The target was the peptidase M15A C-terminal domain-containing protein from Microvirus sp.: MLICFDTRIEGKTKFSEHFKAKEFACKDKTPIAFIDTHLIDLLEAIRNYYNSPVIINSAYRTYEWNKKVGGAEHSYHMKGMAADIYVKGVPCKNVALKASELLGKTGGVICYTNFVHVDIRTTERYRKGVL

The starting binder was an antibody Fv: VH: QVQLQQSGAELARPGASVKLSCKASGYTFTDYYIQWLKQRPGQGLEWIGAILSLYNFPKFTQKFKDKATLTADKSSTTAYMQLSSLASEDSAVYYCARRGASIGRPEYWGQGTTLTVSS VL: QAVVTQESALTTSPGETVTLTCRSSTGAVTEDDYVNWVQEKPDHLFTGLIGGTTNRLPGVPARFSGSLIGDKAALIITGAQTEDEAIYFCALSNNMVLVFGGGTKLTVL

Modelled complex:
């Protein structure tokens, strides 16, 4: 389910046990943001598996912010379907492998040096970076 | 329509084991946790544990860690709870419930299974 | 381990606003406790009402709302109806582990 929210009003609202609405907002500080609850569910599964904080470096991106940070033209971040994350005290390779297992036959996982991109795309299975 | 159908009442003796089942239908079984709860008369609700149906790595309240074993069978869309070393305090109604991780997920409960442990 | 405390019973009338409370032995209840509210009707009929302290679950009537009031979590029923007669449980969450209160029996007369 896609959620549209205003961080000025709902920013402290917990969308799940470990994640507040403001954690999904665009880093350009645009107050209106979008997030899909299936992505939140994935992040909670990872959080519960490692029992360690999941840090969201980037989630929802506006078109302008996505362009500024060099994101893909059709980035799932602009759809509220992707997050760049790391887990405190857990190597990014391990996080990427667990995310890939949880997503199964679909979804995107890209393992970078210091973070992991995850997305909940339903049309394909995309894996990159030592996976 | 989402349904959680629990197995029928159980009568057991002290020291035995029992395996309770929770058959899920009407949704994608692997997308949700199944949690288990215990209710004794006058004792309220106790949370036992939960398992993500996709894989078998459960989470427990400490009290139940050595009492309960949780599993899930994706092919039959059925969750199981085994209770071991039964004692009189294990006599209760046990519920399974589908648990959403985020606010967009409705919660559904099974009808409960009554377990009686008697000597 | 936290002890979660609720009123044992409350009585209200149709159309009235009633507030049920939920407190913790370990201190003030906060947003980090991710409070859940569950309704039990006769014959063990359980319905989830509120998750994450304030978030009404899909299909739950708009008269139910959750909040923090002082050091407690609250379930507020605005304009109680006779069908709201039930037992209401709150639970605090820590890393998925729930600790339930004893439940509040609400009578609507």
């Amino acid at each position: 389910m896609l959620i549209c929210f205003d961080t000025r009003i709902e920013g402290k609202t917990k969308f799940s046990e470990h994640f507040k609405a403001k954690e999904f907002a665009c880093k350009d500080k645009t107050p209106i943001a979008f997030i899909d609850t299936h992505l939140i569910d994935l992040l909670e599964a990872i959080r519960n598996y490692y029992n360690s904080p999941v840090i969201i470096n980037s989630a929802y991106r506006t078109y302008e912010w996505n362009k500024k940070v060099g994101g893909a033209e059709h980035s799932y971040h602009m759809k509220g379907m992707a997050a760049d994350i790391y887990v405190k005290g857990v190597p990014c390779k391990n996080v990427a492998l667990k995310a890939s297992e949880l997503l199964g036959k679909t979804g995107g996982v890209i393992c970078y040096t210091n973070f992991v991109h995850v997305d909940i795309r339903t049309t394909e299975r995309y894996r990159k970076g030592v996976l | 329509q989402v349904q959680l159908q629990q197995s029928g009442a159980e009568l057991a003796r002290p020291g035995a084991s029992v395996k309770l089942s929770c058959k899920a239908s009407g949704y994608t079984f692997t997308d949700y946790y199944i949690q288990w709860l215990k209710q004794r008369p006058g004792q309220g609700l106790e949370w036992i544990g939960a398992i993500l149906s996709l894989y078998n790595f459960p989470k427990f309240t400490q009290k139940f860690k050595d009492k309960a074993t949780l599993t899930a069978d994706k092919s039959s869309t059925t969750a199981y709870m085994q209770l071991s070393s039964l004692a009189s305090e294990d006599s209760a109604v046990y519920y399974c419930a589908r648990r959403g991780a985020s606010i967009g997920r409705p919660e559904y409960w099974g009808q409960g299974t009554t377990l009686t442990v008697s000597s | 381990q936290a002890v979660v405390t609720q009123e044992s019973a409350l009585t209200t009338s149709p159309g009235e606003t009633v507030t049920l409370t939920c407190r913790s032995s370990t201190g003030a209840v906060t947003e980090d406790d991710y409070v859940n509210w569950v309704q039990e009707k006769p014959d063990h009929l359980f319905t989830g009402l509120i998750g994450g302290t304030t978030n009404r679950l899909p299909g739950v009537p708009a008269r139910f709302s959750g909040s923090l009031i002082g050091d407690k979590a609250a379930l507020i029923i605005t304009g109680a109806q006779t069908e709201d007669e039930a037992i209401y449980f709150c639970a605090l969450s820590n890393n998925m582990v729930l600790v339930f209160g004893g439940g509040t029996k609400l009578t609507v007369l």

The site combined a target loop spanning K14 to H18 with a helical face carrying H38, D41, N48 and Y49. The light chain lay against the loop, while heavy CDR-H3 reached both the loop and D41. Binder residues are marked heavy or light, unmarked residues belong to the target, and numbering is sequential along each chain. All structures and outcomes were computed rather than measured, with each effect judged by comparing predicted interfaces.

Taken together, the swaps heavy A101Y and heavy I103L appeared to strongly disfavor predicted binding. Heavy A101 had rested against D41 and E44, while heavy I103 had touched I3 and F15 and shared a backbone hydrogen bond with F15. The variant could not be placed reliably. Tyrosine may have crowded the alanine's space, or leucine's different branching may have fitted poorly.

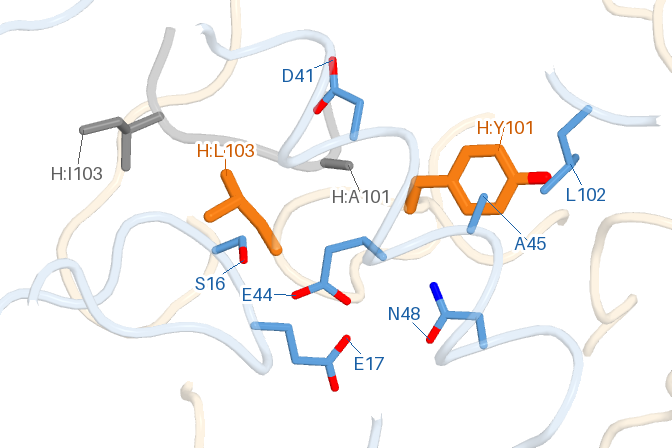
Heavy A101Y and heavy I103L near target E17, D41 and E44, with old side chains in gray, new ones in orange and target residues in blue. Dashes in these pictures mark polar contacts in a single prediction; the description keeps to bonds found in a majority of the models.

The starting binder was next altered by heavy S102K and heavy I103S, and its modelled grip loosened greatly. Heavy S102 had contacted I40 and hydrogen-bonded to D41. No dependable pose emerged, perhaps because a long lysine could not mimic those close bonds, or because serine offered I3 and F15 little hydrophobic surface.

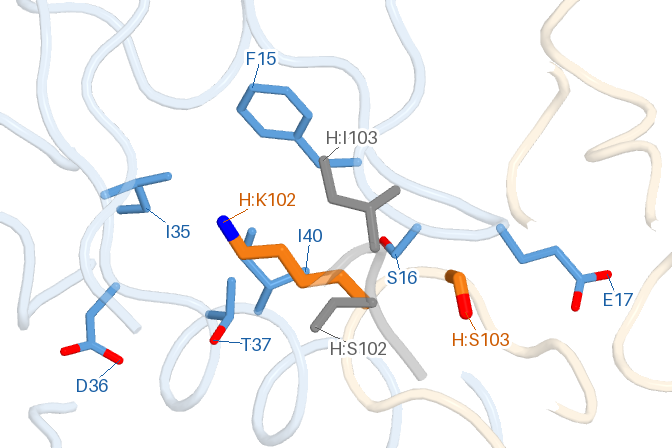
Heavy S102K and heavy I103S, laid onto the earlier pose, near target F15, T37 and I40.

Following heavy F57Y and heavy I103M, the binder was predicted to bind far more weakly. One swap added a hydroxyl to the ring that had met Y49, and the other put a flexible chain where a branched one had met I3 and F15. Both were chemically mild, yet the pose became uncertain, and the contacts offered no clear reason.

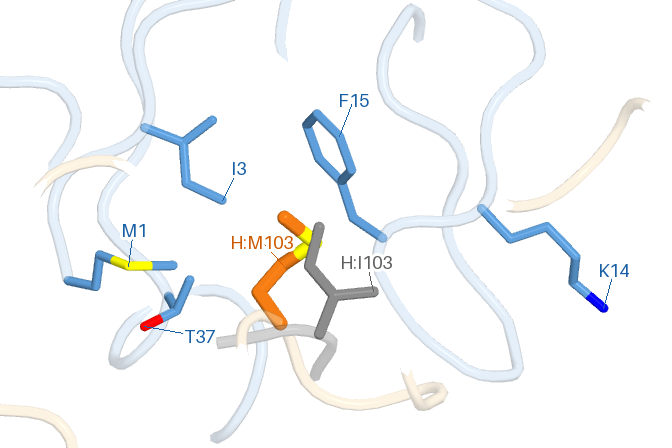
Heavy I103M near target I3, F15 and T37.

As a pair, heavy Y33H and heavy P106K appeared to strongly favor predicted binding, and this design became the running best. Heavy Y33 had only grazed A45 and N48, and the histidine only grazed D41. Heavy position 106 made no steady contact before or after.

The larger change was a shift in pose. Heavy D31 gained a hydrogen bond to H38, heavy L52 met D41, and heavy L54 moved from L102 to H38, while heavy A101 left D41 and E44. A smaller ring, or a loop freed from proline's constraint, may have let the antibody settle differently, but the step did not separate the two.

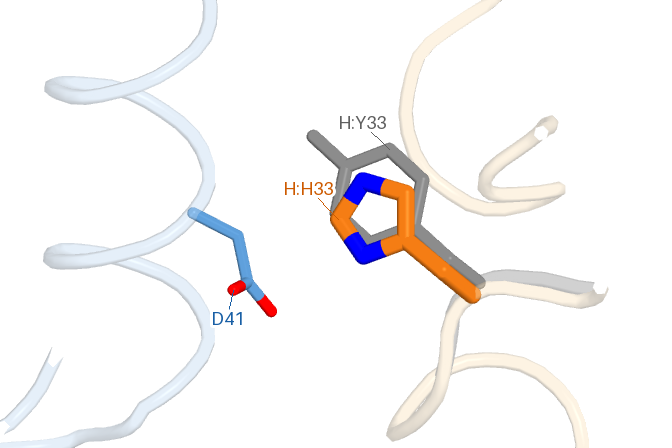
Heavy Y33H beside target D41, with the old binder laid onto the new pose.

The running best then received heavy D31W and heavy K59Y, which greatly loosened its computed grip. Heavy D31 had supplied the new hydrogen bond to H38, whereas heavy K59 had scarcely reached N48. Replacing a small polar partner with a bulky indole was a plausible cost, although no trustworthy pose remained to show it.

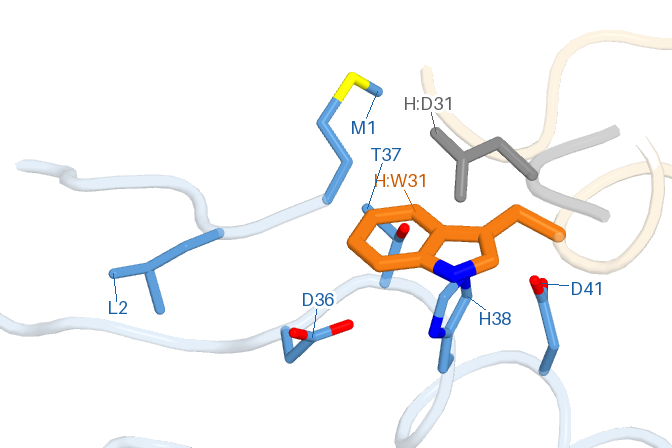
Heavy D31W, laid onto the earlier pose, near target M1, H38 and D41.

After heavy Y55V and light N94R, binding was expected to be much weaker. Heavy Y55 had hydrogen-bonded to the H38 backbone and nestled against D41, L42 and L102, while light N94 had only brushed E17. The variant's placement was unresolved. Valine probably lacked the reach to replace tyrosine, though the added arginine may also have interfered.

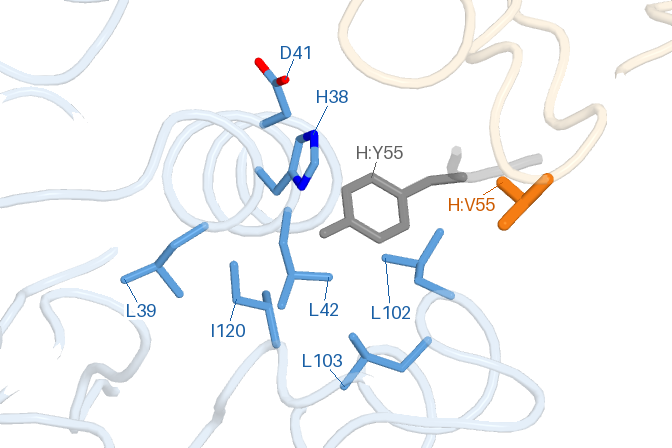
Heavy Y55V, laid onto the earlier pose, near target H38, D41, L42 and L102.

In combination, heavy Y32L and light S93A appeared to sharply disfavor modelled binding. Heavy Y32 had made only glancing contact with M1, but light S93 had hydrogen-bonded to E17. Alanine has no hydroxyl to offer that carboxylate, which may partly explain why no convincing pose was found.

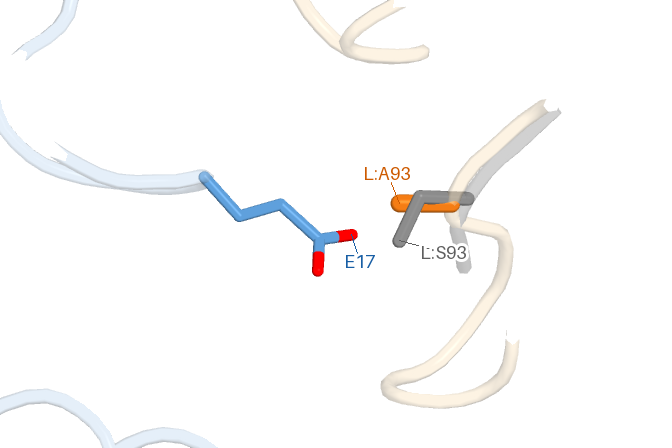
Light S93A, laid onto the earlier pose, beside target E17.

Another step introduced heavy Y32W and light N95Q, and the predicted grip became far looser. Light N95 had hydrogen-bonded to H18 and N51, bonded to E17 through its backbone, and leaned on N48. The new pose was unreliable. Glutamine's extra carbon may have misaligned this network, or tryptophan may have been too bulky near M1.

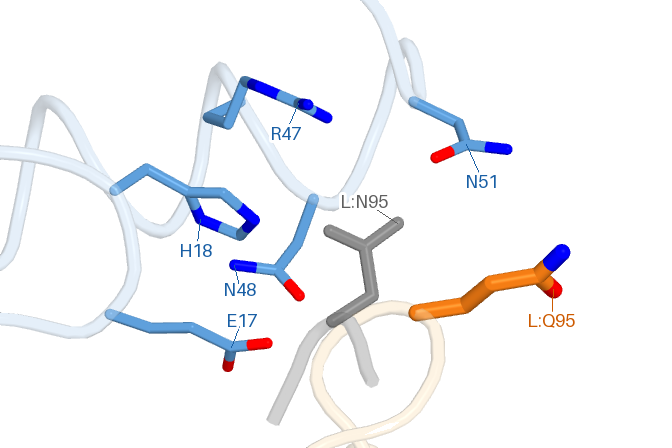
Light N95Q, laid onto the earlier pose, among target E17, H18, N48 and N51.

Following heavy L52V and light Y34F, the binder was predicted to bind more strongly, and both swaps joined the running best. Light F34 kept the tyrosine's packing against K14, S16 and E17, suggesting that the hydroxyl was dispensable. The shorter heavy V52 largely withdrew from D41, while heavy H33 now pressed against that aspartate and hydrogen-bonded to it. Trimming the leucine may have made room for a polar partner better suited to a charged residue, though neither swap was tested alone.

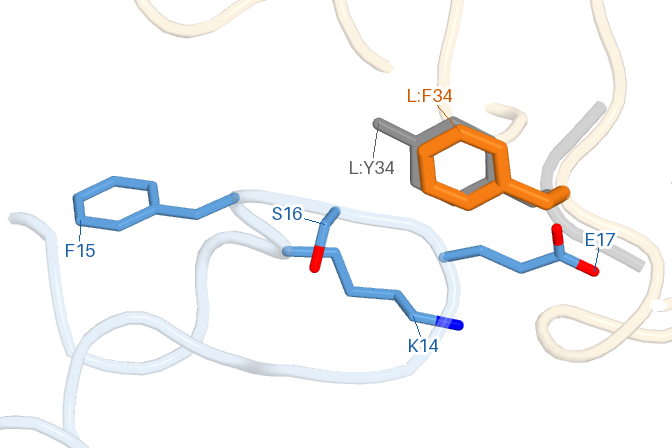
Light Y34F beside target K14, F15, S16 and E17.

Taken together, heavy H33Y and light F34W appeared to strongly disfavor computed binding. The restored tyrosine lost the bond to D41 and only skimmed E44 and N48. The pose shifted, pulling heavy L54 off H38 and heavy Y55 off H38 and D41. Several gains evidently did not compensate: light W34 added contact with F15, heavy S102 bonded to D41, heavy I103 bonded to the F15 backbone, and light D32 formed a salt bridge with K14.

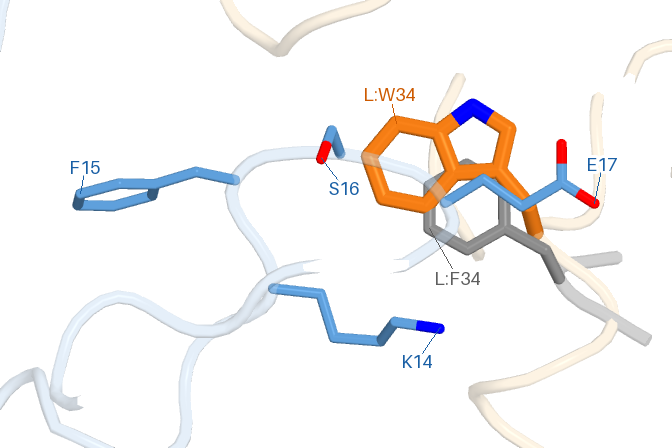
Light F34W beside target K14, F15, S16 and E17.

The running best was altered by heavy T30P and light F34W, leaving its modelled grip much looser. Proline, like threonine, hardly reached H38. Tryptophan kept the packing against K14, S16 and E17, and the light D32 backbone gained a hydrogen bond to K14. These contacts did not explain the loss. The tryptophan shared with the previous step was a suspect, but proline could also have strained CDR-H1.

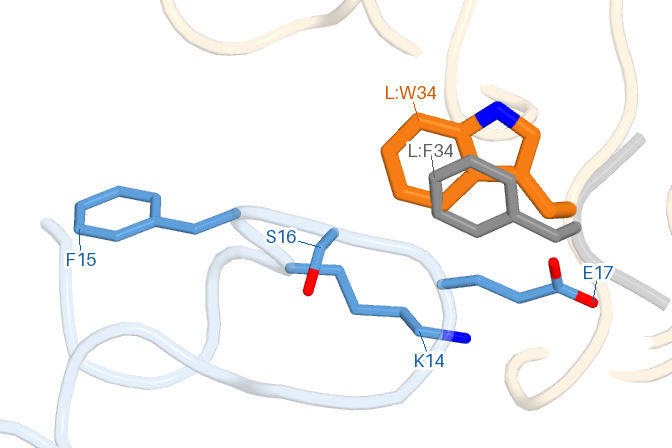
Light F34W against the target stretch from K14 to E17.

With heavy F57L and light D32E, the binder was expected to bind far more weakly. Heavy F57 had spanned A45, N48, Y49 and L102, whereas leucine reached only L102. Heavy H33 also lost its bond to D41. Light E32 remained at the fringe of K14 and E17, so the lost aromatic coverage seemed the likelier cause.

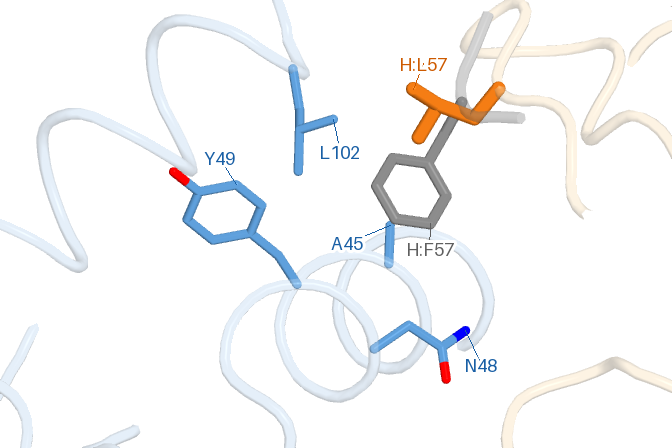
Heavy F57L near target A45, N48, Y49 and L102.

Jointly, heavy S102G and heavy R105E appeared to greatly disfavor predicted binding. By now heavy S102 only brushed T13 and K14, but heavy R105 still formed a salt bridge with D41. The variant had no credible pose. Charge reversal probably turned attraction into repulsion, and glycine may have made the loop too flexible.

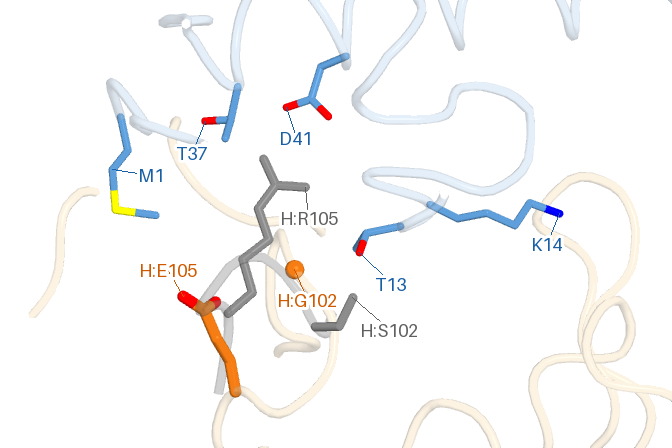
Heavy R105E and heavy S102G near target T13, K14, T37 and D41.

Following heavy V52A and light F34N, computed binding was far weaker. Light N34 hydrogen-bonded to K14 and the E17 backbone, and heavy S102 bonded to the K14 backbone, but the ring's packing against K14 and S16 was gone. Heavy A52 made no lasting contact, and heavy H33 lost its bond to D41. The new polar contacts apparently could not repay these losses.

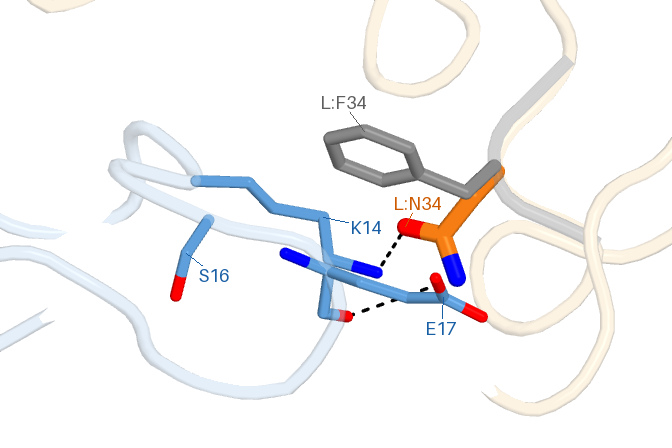
Light F34N beside target K14, S16 and E17.

The best design overall carried heavy Y33H, heavy L52V, heavy P106K and light Y34F. It had a confidently modelled interface and was predicted to bind far better than the start: VH: QVQLQQSGAELARPGASVKLSCKASGYTFTDYHIQWLKQRPGQGLEWIGAIVSLYNFPKFTQKFKDKATLTADKSSTTAYMQLSSLASEDSAVYYCARRGASIGRKEYWGQGTTLTVSS VL: QAVVTQESALTTSPGETVTLTCRSSTGAVTEDDFVNWVQEKPDHLFTGLIGGTTNRLPGVPARFSGSLIGDKAALIITGAQTEDEAIYFCALSNNMVLVFGGGTKLTVL

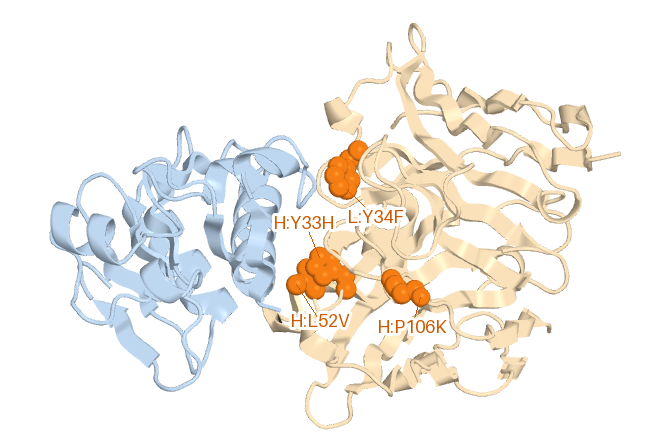
The final complex, with the target in pale blue, the binder in pale orange and side chains that differ from the start as orange spheres.

The predictions favored a binder that met D41 with a compact hydrogen-bonding ring at heavy H33 and a positive charge at heavy R105, with a modest hydrophobic side chain nearby at heavy V52. Aromatic heavy Y55 and heavy F57 covered the helical face and L102. Polar heavy D31 and hydrophobic heavy L54 held H38, while branched heavy I103 fitted against I3, F15 and T37. On the target loop, the favored partners were a plain aromatic ring at light F34 and short polar side chains at light S93 and light N95, supported by backbone bonds from light M96 to E17 and N48.

The predictions weighed against an acid at heavy 105, smaller side chains at heavy 55 or 57, replacement of heavy I103, and tryptophan or asparagine at light 34. Because swaps always came in pairs, each of these preferences remained an inference. Extra hydrogen bonds elsewhere did not rescue designs that gave up the contacts around D41.